Side-chain requirements of a minibinder against an ArsR family regulator

The target is an ArsR family transcriptional regulator from Burkholderiales, or possibly one domain of it.

Target sequence: MNEVDIVKALSALAQPVRLEMFRALTGAGRAGMTPGTMAQTLRVSPTALSFHLKELANSGLVTQERASRNIIYRSAPEEMNSILTFLSKHCCREIEEGAHADEDQAGMQ

The starting design is a 69-residue minibinder with three helices.

Starting sequence: SEEEEDEKLIRALRKPVEKILRRRAEAAESGEEFDAAMFEEALSEEDQAALVRIVRILRRYNRAFRRRQ

Backbone model:
């Protein structure tokens, strides 16, 4: 079992602002985002943003890096893969078989 | 829309997440480590269906991350 806290990760994503922030961070890729950029992009106050970033970082889904006078936040793809592997094996076994193929069989568009 | 999908996902996740958190707290009170068997025991079929939806979302995010190299 991975050391990633699956419960903490799921709890962190079960909140509208945090889910939106996580999506933005995955879209930014390895470049990541600063809190200032995130606040502007997501229209979230700096105080609320700071709180939610701490929750995401504590969950392991987001990493932070100090770069000069800035903090750069990035999604953590290795931890995300760990969560996906855990869920596929212990909850959602039918999806594990489709990990390499298209998962959308019916209801596509 | 993504916003509508997100709202449905969050609503569907609340009950399973609460059940898992409760089970984890119980394990901690007993000095046990929360493991995969306890995770599986805490979830109904309906809970599992909600988690399938989060798995699909996370896979989409993971693919988007790879494209933004």
């Amino acid at each position: 079992m991975n050391e990633v806290d699956i419960v903490k990760a799921l709890s962190a994503l079960a909140q509208p602002v945090r889910l939106e922030m996580f999506r933005a961070l995955t879209g930014a890729g390895r470049a990541g985002m600063t809190p200032g950029t995130m606040a502007q992009t997501l229209r979230v106050s700096p105080t609320a943003l700071s709180f939610h970033l701490k929750e995401l970082a504590n969950s392991g889904l987001v990493t932070q890096e100090r770069a000069s006078r800035n903090i750069i936040y990035r999604s953590a793809p290795e931890e995300m893969n760990s969560i996906l592997t855990f869920l596929s094996k212990h909850c959602c076994r039918e999806i594990e078989e489709g990990a390499h193929a298209d998962e959308d069989q019916a209801g596509m568009q | 829309s993504e916003e509508e999908e997100d709202e449905k996902l969050i609503r569907a996740l609340r009950k399973p997440v609460e059940k898992i958190l409760r089970r984890r707290a119980e394990a901690a009170e007993s000095g046990e480590e929360f493991d995969a068997a306890m995770f599986e025991e805490a979830l109904s079929e309906e809970d599992q269906a909600a988690l399938v939806r989060i798995v699909r979302i996370l896979r989409r995010y993971n693919r988007a991350f790879r494209r933004r190299q």

The site is largely helical. On the target it includes a nonpolar stretch from Val7 to Leu19, a patch around Phe22, Arg23 and Thr26, and a surface running from Pro77 to Ile95. The binder's first helix lies along the first of these, its second meets target Phe86 and His90, and its third reaches from target Ile95 to Thr26.

All structures here are modelled, and every statement about binding is a prediction drawn from them rather than a measurement. Substitutions always refer to the binder. Each variant is built on and compared with the template, meaning the best design so far.

1. The binder is altered by I10Y/R56Y/F65S, and its predicted grip stays about the same, so the template stands. Binder Tyr10 keeps target Ala14, Gln15 and Pro16 but loses Leu19, while binder Tyr56 has no steady partner. Binder Ser65 gives up packing on target Gly29, Arg30 and Pro77 and gains a backbone hydrogen bond with Thr26, which may compensate.

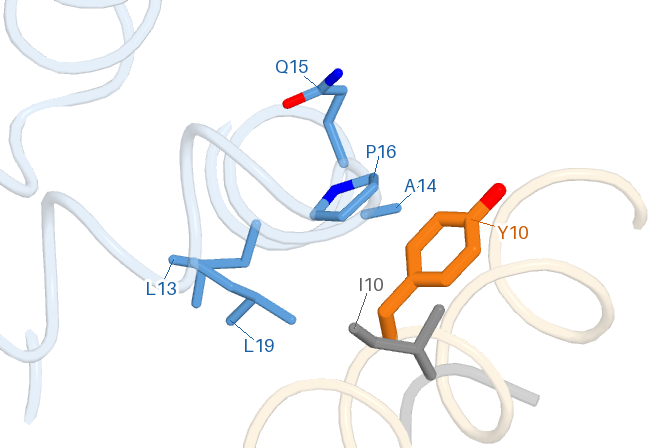
I10Y beside target Ala14, Gln15, Pro16 and Leu19, with the old side chain gray, the new one orange and target residues blue. Dashes in these pictures mark polar contacts in a single prediction; the text follows the consensus of the predictions, so the two can differ.

2. Computationally, the variant carrying L58N/R66Y binds far less favorably than the template. No reliable pose emerges, so new contacts cannot be read. Binder Leu58 normally rests against target Leu13, Met80 and Leu84, whereas binder Arg66 only grazes target Asn81. A polar amide in that nonpolar pocket is the likelier cause, though it is not isolated.

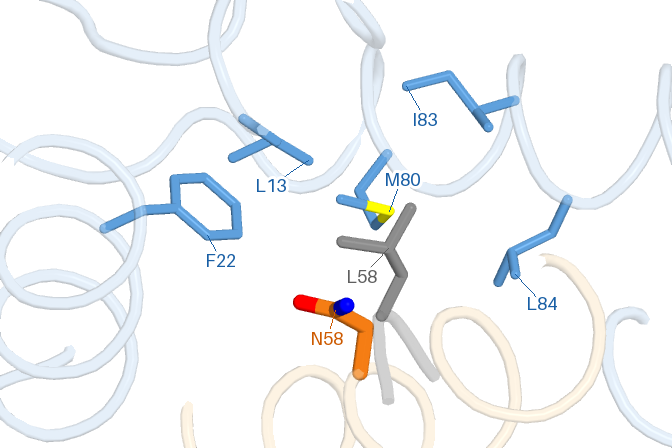
L58N among target Leu13, Phe22, Met80 and Leu84.

3. Under R59L/F65L, the interface is predicted to become much weaker, with no dependable pose. Leucine cannot reproduce the hydrogen bond from binder Arg59 to target Ser88, or its salt bridge with target Glu103. Since position 65 tolerates serine in variant 1, suspicion falls more on losing the arginine than the ring.

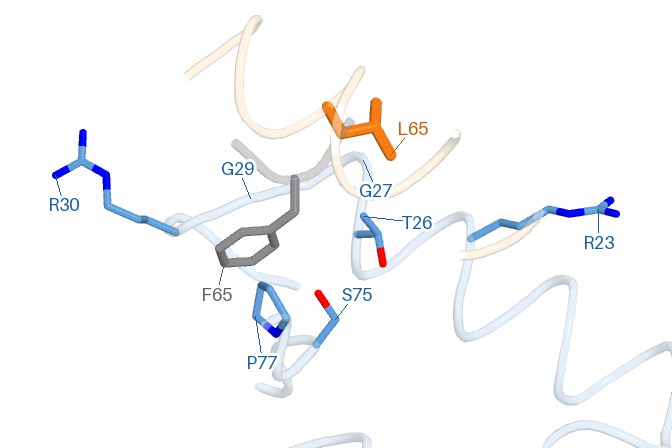
F65L near target Thr26, Gly29, Arg30 and Pro77.

4. Consider V17I/L58Y, which is expected to hurt binding severely. Again the binder finds no credible placement. Both substitutions enlarge interface residues: binder Val17 lies against target Leu10 and Ser11, and binder Leu58 against target Leu13, Met80 and Leu84. Either could crowd a close fit.

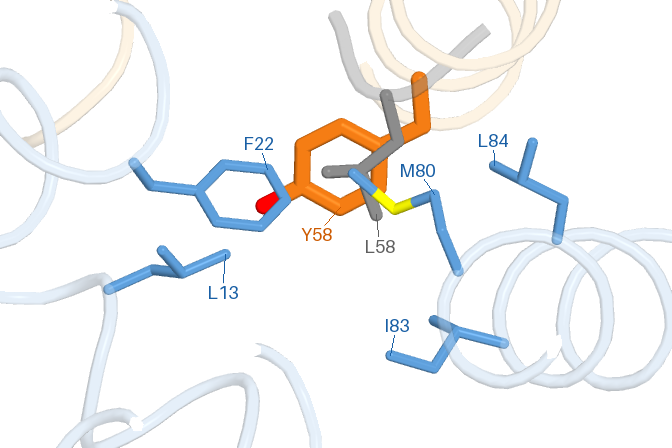
L58Y among target Leu13, Phe22, Met80 and Leu84.

5. For D6E/F34Q, the computed verdict is a loss. Binder Glu6 preserves the salt bridge with target Arg23 but no longer packs on Leu19. Binder Gln34 abandons the contact that phenylalanine makes with target Val7, as might be expected of a polar replacement. Binder Phe39 also loses target Phe86, and binder Glu40 its hydrogen bond to target His90.

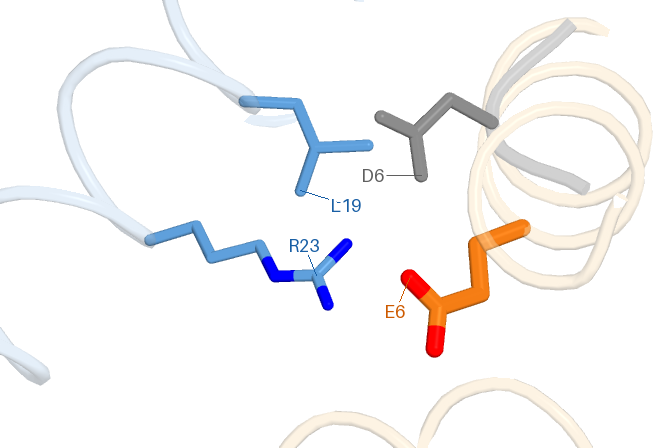
D6E with target Leu19 and Arg23.

6. With D35Q/E40D/R56L, the predicted grip loosens. The shorter Asp40 of the binder leaves target His90 for a salt bridge with Arg93, while positions 35 and 56 make no steady contact. The pose shifts, and binder Arg24 loses target Asp5 and Val7. The new ion pair apparently does not repay these losses.

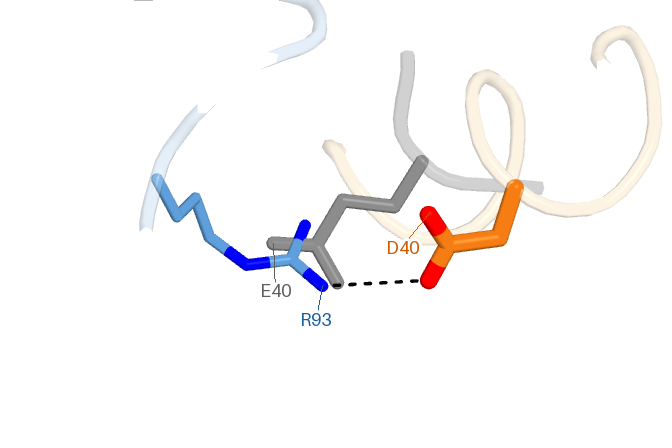
E40D and target Arg93, with the old binder laid onto the new pose.

7. The variant carrying Y61M/N62Q is computed to bind more favorably and becomes the template. Binder Met61 retains packing on target Phe22, Arg23 and Thr26, despite losing tyrosine's hydrogen bond to Arg23. Binder Gln62, one methylene longer than asparagine, keeps target Met80 and the hydrogen bond to Asn81 while also reaching Leu84. Binder Leu58 exchanges target Met80 for Phe22. The flexible pair may let this helix settle better, but neither substitution can be credited alone.

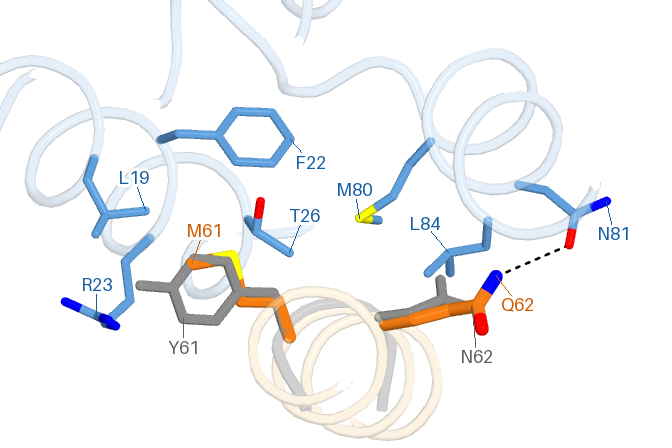
Y61M/N62Q with target Phe22, Arg23, Thr26, Met80, Asn81 and Leu84.

8. Under I10V/F65Y, the modelled interface becomes stronger, and both substitutions are carried forward. Binder Val10 still meets target Ala14, Gln15 and Pro16, and binder Tyr65 still covers target Thr26, Gly29 and Pro77. These unchanged contacts do not explain the gain.

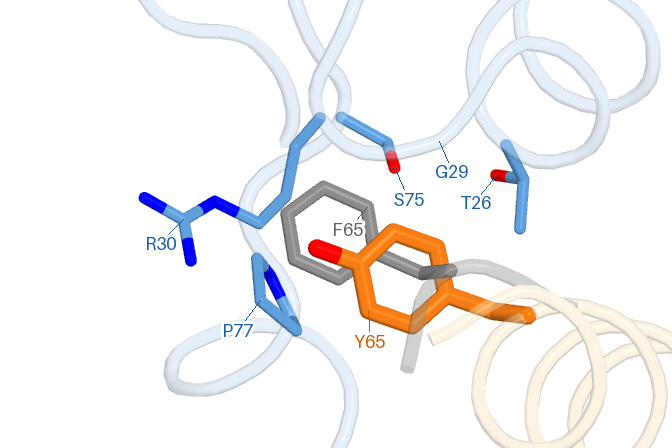
F65Y beside target Thr26, Gly29 and Pro77.

9. Next comes V17F/F34I/R63F, which is predicted to harm binding greatly. Binder Phe17 trades target Ser11 for Ala14, which neighboring binder Leu13 loses. Binder Ile34 leaves target Val7, and binder Phe63 forfeits a salt bridge with target Asp102. Together with variant 4, this suggests limited room at position 17, although other substitutions accompany both enlargements.

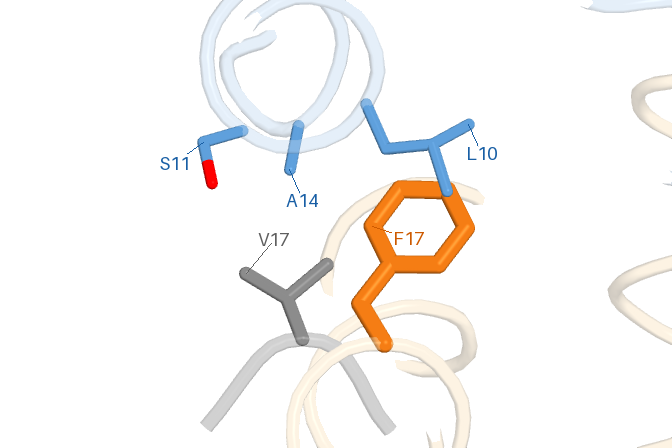
V17F against target Leu10, Ser11 and Ala14.

10. The computed verdict on V10L/V55K is a large loss. Binder Leu10 holds target Ala14 but not Gln15 or Pro16. Binder Lys55 keeps target Leu84 and Leu87 and loses Ile95, bringing a charge to a nonpolar surface where it is probably costly. Binder Glu2 also loses its salt bridge with target Arg23.

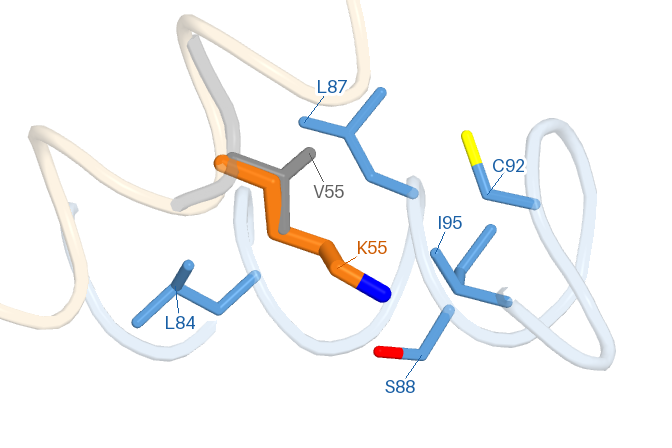
V55K among target Leu84, Leu87 and Ile95.

11. When the binder is altered by E40R/Q62P, its predicted grip loosens greatly. Binder Arg40 hydrogen-bonds to the backbone of target His90 but no longer packs on that residue. Binder Pro62 loses target Met80 and Asn81 and touches Gly27 instead. Proline may distort the third helix, consistent with binder Tyr65 losing target Thr26 and binder Arg68 its bond to target Gly27.

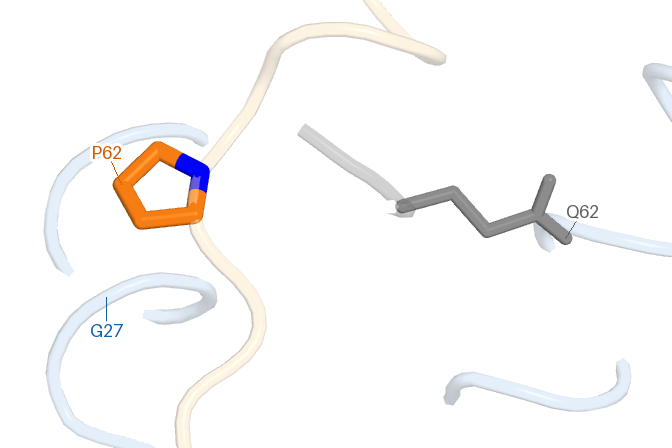
Q62P and target Gly27, with the old binder laid onto the new pose.

12. Computationally, V52P/Q62L/Y65W binds less well than the template. Binder Pro52, poorly suited to a helix, releases target Cys92 and Ile95. Binder Leu62 packs on target Pro77, Met80 and Asn81 but cannot form the hydrogen bond, while binder Trp65 adds target Arg30. This broader coverage seems not to offset the losses, which include binder Leu58's contacts with target Leu13 and Phe22.

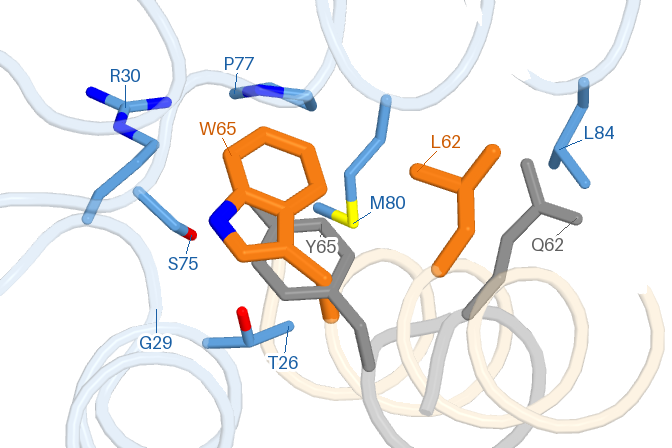
Y65W and Q62L near target Thr26, Arg30, Pro77 and Met80.

13. Under I20L/R24L/D35T, the interface is expected to become stronger, and this variant is the new template. Binder Leu24 surrenders arginine's salt bridge with target Asp5 but packs on Val4 as well as Val7. Binder Leu20 keeps target Val7, and binder Thr35 brushes target Glu3. Binder Phe34 gains target Glu3 and Val4, while binder Phe39 moves from target Ile6 to Val7. A fuller hydrophobic cluster plausibly accounts for the combined gain, perhaps helped by removing an acid near target Glu3.

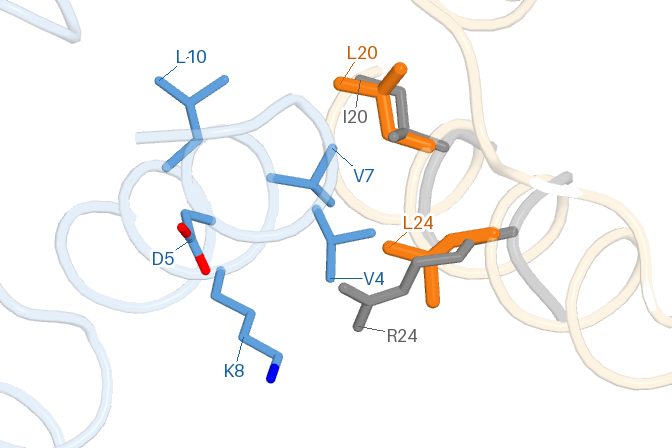
R24L and I20L near target Val4, Asp5 and Val7.

14. Consider F34P/R59H, which is predicted to hurt binding. Binder Pro34 lacks the aromatic ring's packing on target Val4 and Val7 and only skims Glu3 and His90. Binder His59 retains target Leu84 but loses the hydrogen bond that arginine now makes to the backbone of target Ile95. Both replacements seem to lack the necessary reach.

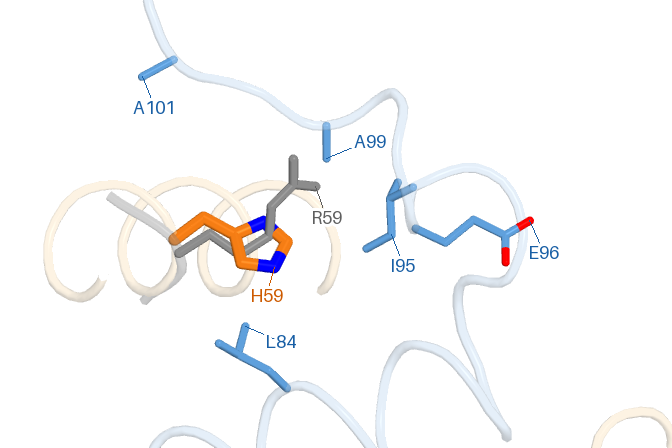
R59H with target Leu84 and Ile95.

15. For R56Q/R63K, the computed verdict is neutral, and the template is retained. Neither binder position has a steady target contact before or after substitution, which probably explains the tolerance.

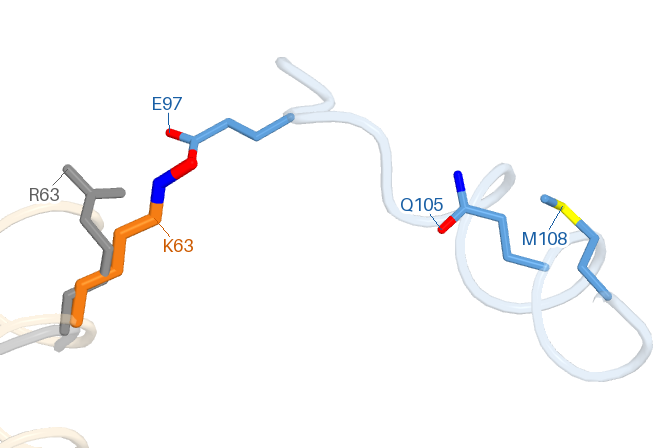
R63K with target Glu97, Gln105 and Met108.

16. The substitutions L51Y/R63K leave the predicted grip about as it was and are not adopted. Binder Tyr51 keeps target Cys91 and swaps Leu10 for Leu87, while binder Lys63 only grazes target Glu103. Binder Phe39 moves from target Val7 and Leu10 toward His90 and Cys91. The larger ring appears to redistribute packing without improving it.

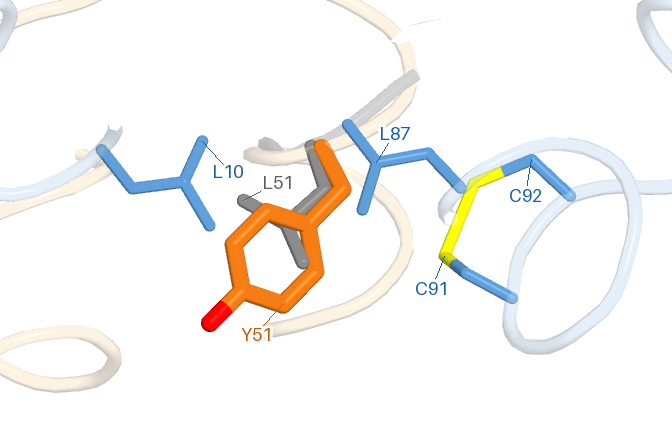
L51Y among target Leu10, Leu87 and Cys91.

17. The variant carrying E40R/M61R is computed to bind less favorably. Binder Arg61 loses methionine's packing on target Phe22, Arg23 and Thr26 and brings its positive charge close to that of Arg23, a likely repulsion. Binder Arg40 bonds to the backbone of target His90 and packs on Cys91. The pose shifts, separating binder Val55 from target Ile95.

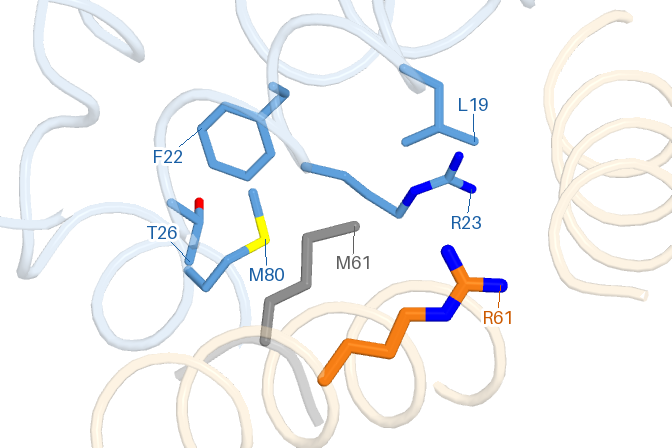
M61R near target Phe22, Arg23 and Thr26.

18. Under A36G/Q48T, the modelled interface becomes neither stronger nor weaker, and the template stays. Binder Gly36, lacking alanine's methyl group, retains only a light touch on target Phe86 and His90, while binder Thr48 still packs on target Cys91. The methyl contact appears to contribute little.

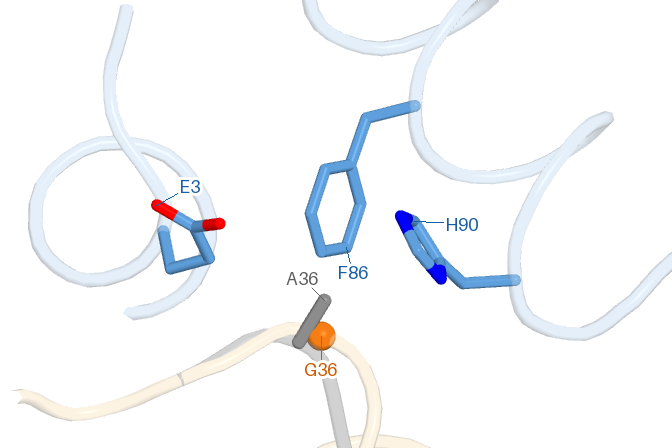
A36G beside target Glu3, Phe86 and His90.

19. Consider D6V/L20W/F34N, which is expected to hurt binding badly. Binder Val6 keeps target Leu19 but cannot form the salt bridge with Arg23. The bulky Trp20 of the binder leaves target Val7 for Leu87 and His90, and binder Asn34 has no steady partner. The pose shifts and binder Val10 loses target Gln15 and Pro16, suggesting that disruption spreads along the first helix.

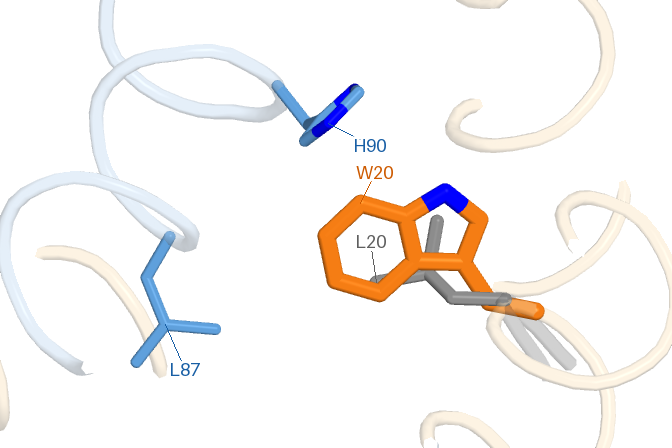
L20W with target Leu87 and His90, with the old binder laid onto the new pose.

The best design overall is variant 13, which carries I10V/I20L/R24L/D35T/Y61M/N62Q/F65Y. Its modelled interface is confident, and it is predicted to bind far better than the starting design.

Final sequence: SEEEEDEKLVRALRKPVEKLLRRLAEAAESGEEFTAAMFEEALSEEDQAALVRIVRILRRMQRAYRRRQ

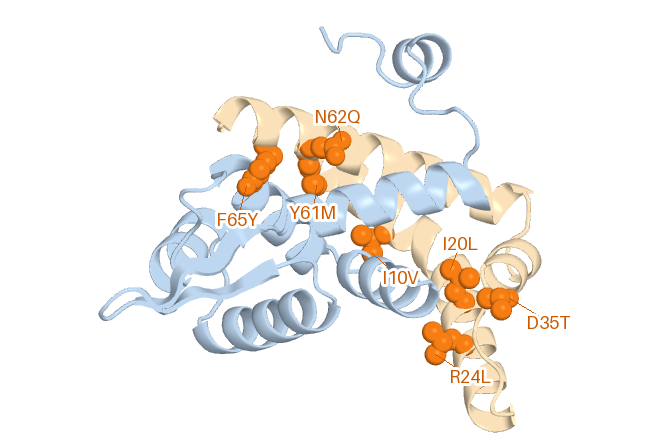
The final complex, with the target pale blue, the binder pale orange and side chains that differ from the start shown as orange spheres.

Because substitutions are always tested in combination, the preferences of single positions remain inferences. The predictions favor a hydrophobic cluster around target Val4, Val7 and Leu10, supplied by binder Leu20, Leu21, Leu24, Phe34 and Phe39, with compact valines at binder positions 10 and 17. Every variant that replaces binder Phe34 is predicted to bind less well. Along the binder's third helix, they favor aliphatic Val52, Val55 and Leu58 against the target surface containing Leu13, Leu84, Leu87 and Ile95, followed by uncharged Met61 at target Phe22 and Arg23, and Tyr65 over target Thr26 and Pro77.

The favored polar residues each have a specific target partner: binder Glu2 and Asp6 pair with Arg23, binder Glu40 with His90, binder Arg59 with the Ile95 backbone, and binder Gln62 with Asn81. Binder positions 36, 48, 51, 56 and 63 appear more permissive. The predictions argue against extra bulk at binder positions 17 and 58, tryptophan at 20, charged or polar groups at 55 and 58, proline within the third helix, and a positive charge facing target Arg23.